The target was 3-isopropylmalate dehydratase from Priestia, or possibly a single domain of it. Its site lay mainly across a set of β-strands, with a few adjoining loop residues, and offered a mixture of aromatic, aliphatic and charged side chains. All structures were computed, and every verdict here rests on a prediction about the interface, with no affinity measured.

Target sequence: MSGAISIISIIPYTYVERKIKRTQKVTIQHSKDMCLYTDNIQTENDCFHINSIFDISYKCVSKESGFLYLHTNQGMFAYTIHTDPAAFIAAYKDIKKKG

Starting 90-residue minibinder: SPEAELEEELRIIALAAGAYMDGIPKTRKIPGGRAQFERFQRALERGDPRRALRIFRRFVRENPDLEKDAVKLQNGITFEEIKEAADRVN

Co-folded model of the target and the binder:
């Protein structure tokens, strides 16, 4: 049984890259994944052990955009999202109830 | 067009400014801050990034001792980049 590495929930977030091309500044938006596992939440550049996360909250900013906040023992991390986080947050809360 | 590209960049940056506005500790007593937060939020909702950034600029200038790293924004835009863009809007 390999359930220890199964993704329980996934939510995409936006990362903005700003580059100089031919003397002009260019803004490029990337979609990256935030993956929830039983014992951590992982992104390309970050890994948060579940025990280090006190809460996950969402603030809607506009019709299509908002922030997913991870409240951790290292501070508050903000991720820009464009999809409904309800399922991701619910899955996180289910894990925290059992731990 | 160059104008459309600039407006899209300003929209992205104004959204990032929203995370920093949210990260200001609730224990900070900022005179008129509630009204400023509401006006900023409304500008974002209406899709007016220049107005949002003008509000942000005034807020930062009036409150230079705000904790700039209260939230760790993971969208690739730094506080200094937001401030530079806000300083340039008309």
């Amino acid at each position: 049984m390999s359930g220890a590495i199964s993704i329980i929930s996934i939510i995409p977030y936006t990362y903005v890259e700003r580059k100089i091309k031919r003397t002009q500044k260019v803004t490029i938006q990337h979609s990256k994944d935030m993956c929830l596992y039983t014992d951590n939440i992982q992104t390309e550049n970050d890994c948060f052990h579940i025990n280090s996360i006190f809460d996950i909250s969402y603030k809607c900013v506009s019709k299509e955009s908002g922030f997913l906040y991870l409240h951790t023992n290292q501070g508050m991390f903000a991720y820009t999202i464009h999809t409904d986080p309800a399922a991701f947050i619910a899955a996180y809360k289910d894990i925290k109830k059992k731990g | 067009s160059p104008e459309a590209e600039l407006e899209e960049e300003l929209r992205i940056i104004a959204l990032a400014a929203g995370a920093y506005m949210d990260g200001i500790p609730k224990t900070r007593k900022i005179p008129g801050g509630r009204a400023q937060f509401e006006r900023f939020q409304r500008a974002l909702e209406r899709g007016d990034p220049r107005r949002a950034l003008r509000i942000f600029r005034r807020f930062v200038r009036e409150n230079p001792d705000l904790e700039k790293d209260a939230v760790k924004l993971q969208n690739g835009i730094t506080f200094e980049e937001i401030k530079e863009a806000a300083d340039r809007v008309n």

In the starting model, the binder's first helix lay across the sheet, with Ile12, Leu15 and Ala19 facing target residues that included Val16, Val61 and Phe67. A short binder strand, Lys72 to Gln74, paired with the target backbone at Met76 and Ala78. Each variant carried one binder substitution and was compared with the baseline, the best design up to that point.

The first variant, p.Arg46Ala, left predicted binding essentially unchanged. Neither the arginine nor the alanine at this position in the second helix kept up any contact with the target, which probably explained why removing a long, charged side chain mattered so little. A new hydrogen bond from binder Gln41 to target Lys59 brought no evident benefit, and the starting design remained the baseline.

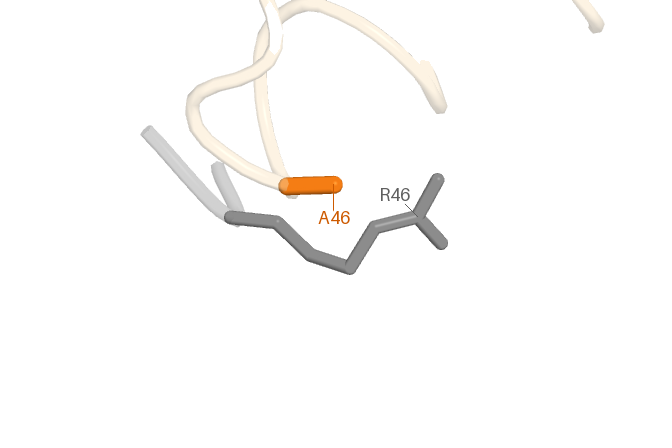
The p.Arg46Ala substitution, with the old side chain in gray and the new one in orange; target residues, blue in these close-ups, are too distant to appear here. These views use one predicted model apiece and draw its polar contacts as dashes; the text follows the consensus of the predictions, so the two can differ.

With p.Leu73Phe, the modelled interaction got weaker. Leu73, in the binder's strand, had rested against target Ala78, whereas phenylalanine only grazed it. A rigid aromatic ring may have been unable to settle against that small methyl group as leucine did. Leucine was retained.

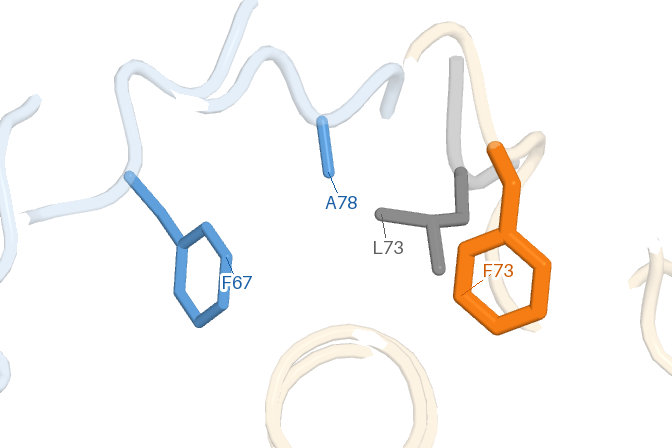
The p.Leu73Phe substitution beside target Phe67 and Ala78.

The p.Gly76Val substitution was predicted to impair binding. In the loop after the binder's strand, glycine had made faint contact with target Tyr15 and Val16, and valine made equally faint contact with Val16 and Ala78. Elsewhere, binder Glu84 gained a salt bridge to target Lys25, while binder Leu44 lost touch with target Val61. Glycine permits backbone angles that a β-branched residue resists, so the loop may have been strained. The variant was dropped.

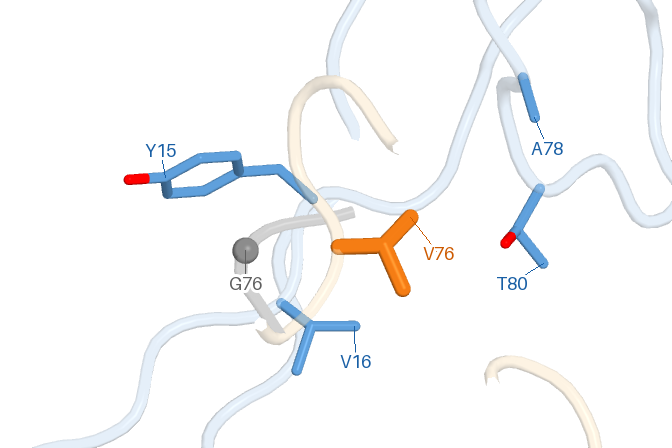
The p.Gly76Val substitution with target Tyr15, Val16, Ala78 and Thr80.

Next door, p.Asn75Met weakened the modelled interaction. Methionine preserved the main-chain hydrogen bond that Asn75 had made to target Val16, and binder Glu9 and Ile77 picked up contacts with target Thr27 and Arg18, respectively. The contacts therefore did not account for the decline. Asparagine often suits tight turns, and that may have been its value here. The baseline stood.

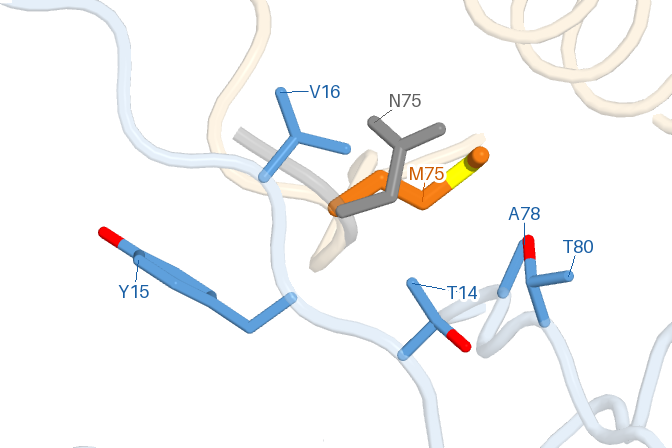
The p.Asn75Met substitution among target Thr14, Tyr15, Val16, Ala78 and Thr80.

At the same position, p.Asn75Lys was predicted to impair binding. Lysine lay against target Tyr15 and formed a salt bridge with target Asp46, but the backbone bond to Val16 passed to binder Ile77. Binder Gln74 lost its contact with target Phe77 and its backbone bond to Ala78, and binder Glu81 lost its salt bridge to target Arg18. The new charge pair thus came with disrupted strand pairing. Both replacements were consistent with asparagine supporting the loop's shape, and it was kept.

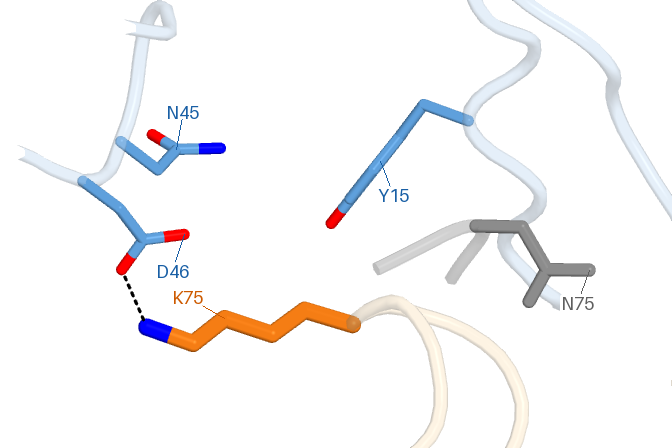
The p.Asn75Lys substitution near target Tyr15, Asn45 and Asp46, with the old binder superimposed on the new pose.

Reversing a charge in the binder's strand with p.Lys72Glu made the modelled interaction weaker. Like lysine, glutamate bonded through its backbone to target Met76 and Ala78 and leaned on Phe77, so the contacts offered no explanation. Lysine's longer aliphatic stem or its positive charge might have been the better match beside the aromatic ring. The substitution was not carried forward.

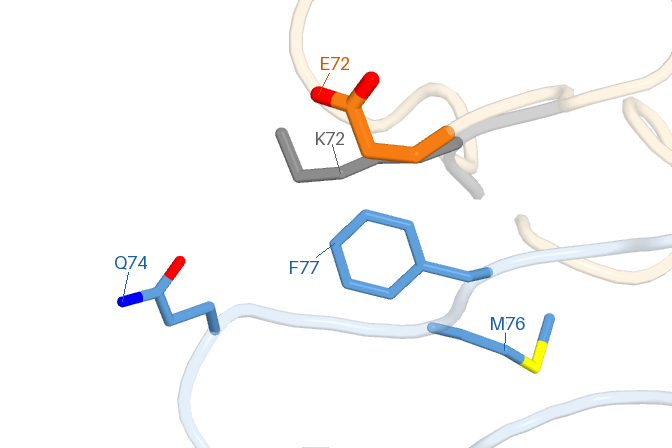
The p.Lys72Glu substitution alongside target Gln74, Met76 and Phe77.

In the second helix, p.Leu44Val was predicted to improve binding by a large margin. Valine kept leucine's contact with target Val61, and more of the helix became engaged: binder Phe37 met target Lys59 and Val61, and binder Gln41 hydrogen-bonded to the backbone of target Cys60. The salt bridge from binder Asp22 to Lys59 was lost. The shorter side chain plausibly let the helix sit closer to the sheet while staying hydrophobic. This variant became the baseline.

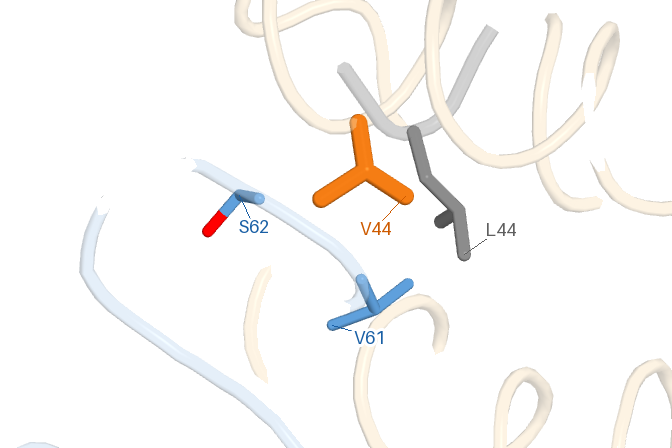
The p.Leu44Val substitution next to target Val61 and Ser62.

The modelled interaction got much weaker with p.Ile12Met. Isoleucine, in the first helix, had touched both target Val16 and Gln29, and methionine held only Val16. Binder Leu15 also came away from target Ser65 and Thr80, and binder Phe37 from target Lys59. New contacts for binder Val71 and Leu73, and the return of the Asp22 salt bridge, did not compensate. The compact, branched isoleucine may have seated the helix in a way that flexible methionine could not, and it stayed.

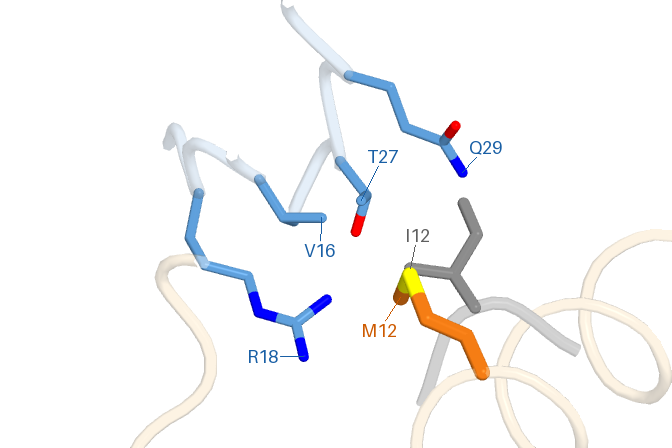
The p.Ile12Met substitution with target Val16, Arg18, Thr27 and Gln29.

Farther along the first helix, p.Lys26Arg strengthened the modelled interaction. Lysine had lain against target Tyr69, and arginine kept that contact while also reaching target Met76. Its broad, flat guanidinium group probably covered the aromatic and sulfur-containing side chains better, with the charge unchanged. Although binder Phe37 lost contact with target Val61, the design carrying both Val44 and Arg26 became the baseline.

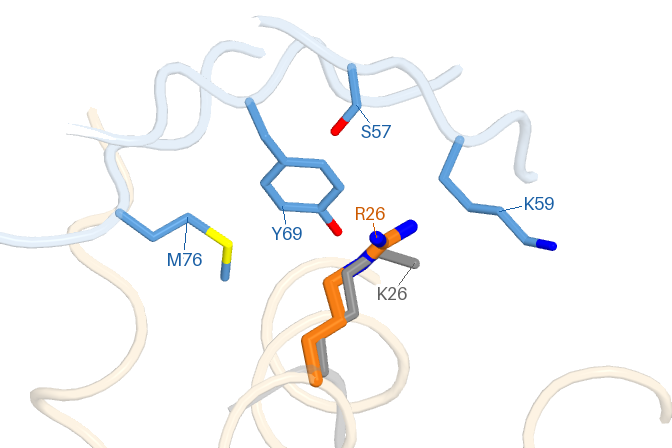
The p.Lys26Arg substitution with target Ser57, Lys59, Tyr69 and Met76.

Back in the binder's strand, p.Leu73Ile was predicted to impair binding. Isoleucine only brushed target Ala78, as phenylalanine had, and added contacts for binder Ile12, Phe37 and Val71 did not offset the change. Because leucine and isoleucine are isomers, the result suggested that side-chain shape mattered here beyond size or hydrophobicity. Leu73 was again retained.

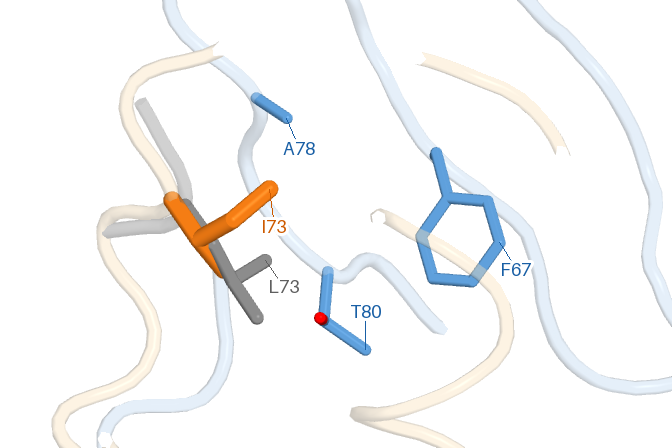
The p.Leu73Ile substitution near target Phe67, Ala78 and Thr80.

Predicted binding held about level with p.Leu15Val. In the baseline, this first-helix leucine spanned target Val61, Ser65, Phe67 and Thr80. Valine reached only Ser65 and Phe67, while binder Glu45 gained a contact with target Lys63. A smaller nonpolar residue apparently sufficed as long as it still covered the phenylalanine, but it offered no advantage and was not adopted.

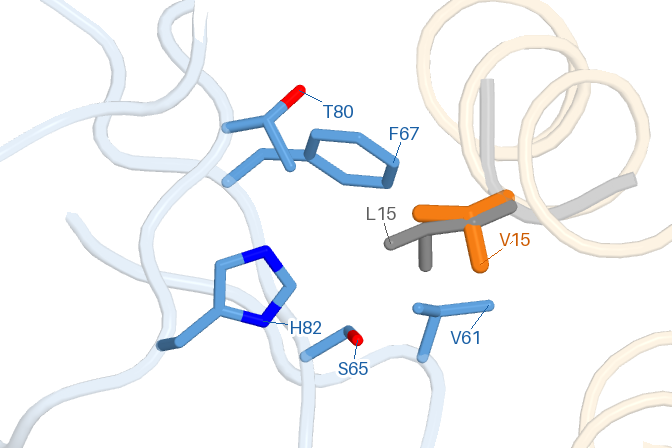
The p.Leu15Val substitution facing target Val61, Ser65, Phe67, Thr80 and His82.

The next variant, p.Leu15Asp, sharply weakened the modelled interaction. Of leucine's partners, aspartate kept only target Val61, and binder Phe40 lost its own contact with that valine. A carboxylate is costly to strip of water against a largely nonpolar surface. Together with the valine result, this implied that position 15 depended more on hydrophobic character than on length. The baseline kept leucine.

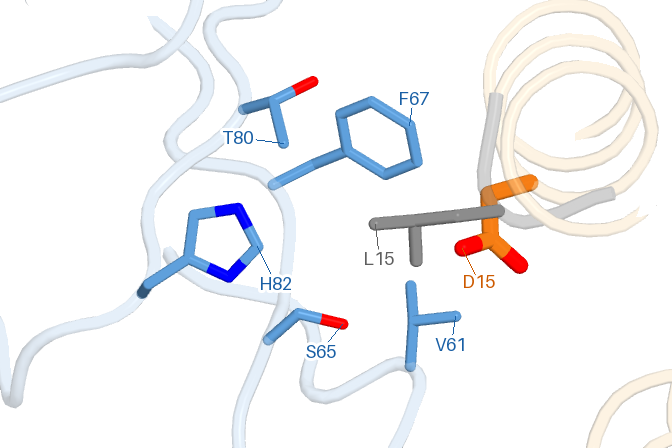
The p.Leu15Asp substitution facing target Val61, Ser65, Phe67, Thr80 and His82.

Near the start of the first helix, p.Glu8Leu made no appreciable difference to predicted binding. Glu8 had hydrogen-bonded to target Gln29 in the starting model but only skimmed it in the current baseline, and leucine did the same. The neighbouring salt bridge from binder Glu9 to target Arg18 disappeared without an evident net cost. Position 8 seemed too peripheral to profit from a hydrophobic residue, and glutamate stayed.

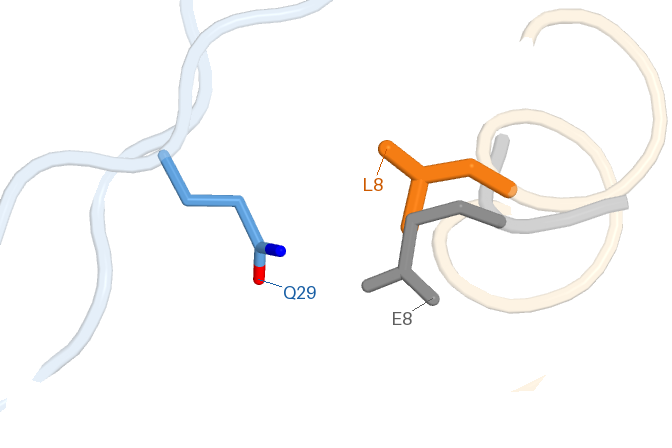
The p.Glu8Leu substitution beside target Gln29.

For p.Glu81Gln, in the fourth helix, the modelled interaction was about as strong as before. The neutral amide gave up glutamate's salt bridge to target Arg18 and remained only loosely in touch with it. Exposed charge pairs often contribute little because water competes for both partners, which may have applied here. The baseline was unchanged.

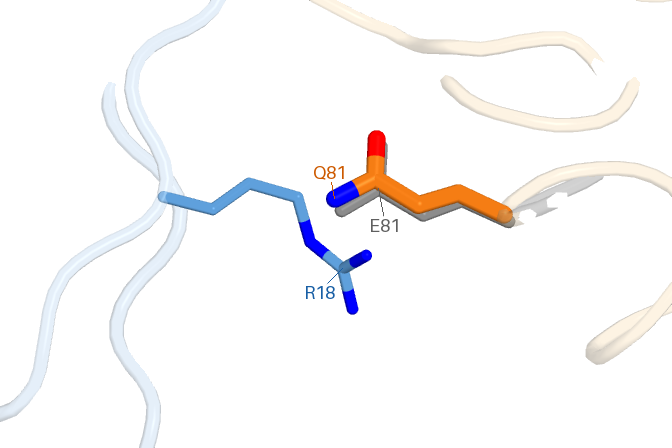
The p.Glu81Gln substitution beside target Arg18.

Shortening an acidic side chain in the second helix with p.Glu45Asp had little effect on predicted binding. Both residues touched target Ser62 and hydrogen-bonded to the backbone of target Lys63, so either length appeared able to reach this loop. Glutamate was kept.

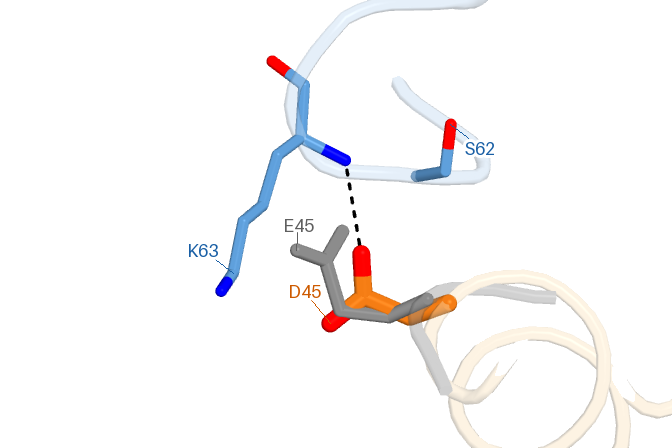
The p.Glu45Asp substitution with target Ser62 and Lys63.

The p.Ile77Met variant was predicted neither to improve nor to impair binding appreciably. Methionine retained this loop residue's contact with target Val16 and extended to Arg18, and binder Glu9 gained a hydrogen bond to target Thr27. In exchange, binder Leu73 lost its contact with target Ala78, and binder Glu81 its salt bridge to Arg18. Gains and losses may have cancelled, and the substitution was not adopted.

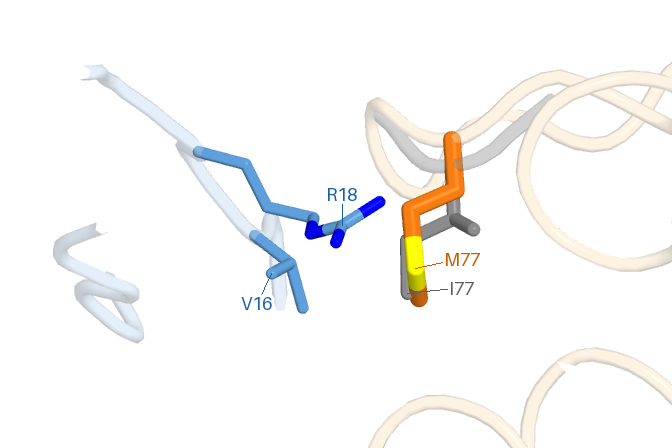
The p.Ile77Met substitution with target Val16 and Arg18.

The best design overall combined p.Leu44Val and p.Lys26Arg. Its interface was modelled with confidence, and it was predicted to bind far better than the starting design.

Final sequence: SPEAELEEELRIIALAAGAYMDGIPRTRKIPGGRAQFERFQRAVERGDPRRALRIFRRFVRENPDLEKDAVKLQNGITFEEIKEAADRVN

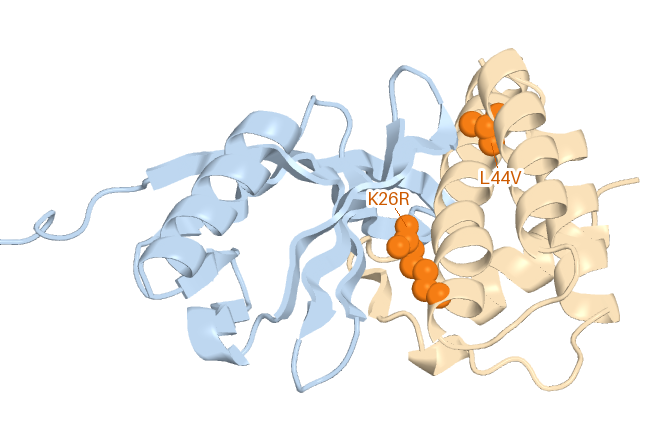
The final complex, with the target in pale blue, the binder in pale orange and the side chains that differ from the start as orange spheres.

Taken together, the predictions favored a binder that covered the target's sheet with well-fitted nonpolar side chains. The first helix did best with isoleucine at 12 against target Val16 and Gln29, leucine or valine at 15 over Phe67, and arginine at 26 across Tyr69 and Met76. In the second helix, the smaller valine at 44 was preferred against target Val61, with binder Phe37 and Gln41 joining the interface. Pairing with the target backbone at Met76, Ala78 and Val16 was best served by keeping binder Lys72, Leu73, Asn75 and Gly76.

The changes to avoid, by these predictions, were above all aspartate at 15 and methionine at 12, followed by the replacements tried in the strand and turn at 72, 73, 75 and 76. Positions 8, 45, 46, 77 and 81 tolerated the substitutions tested. Individual salt bridges came and went without reliably tracking predicted binding, so the models favored close shape matching and intact strand pairing over extra charge pairs.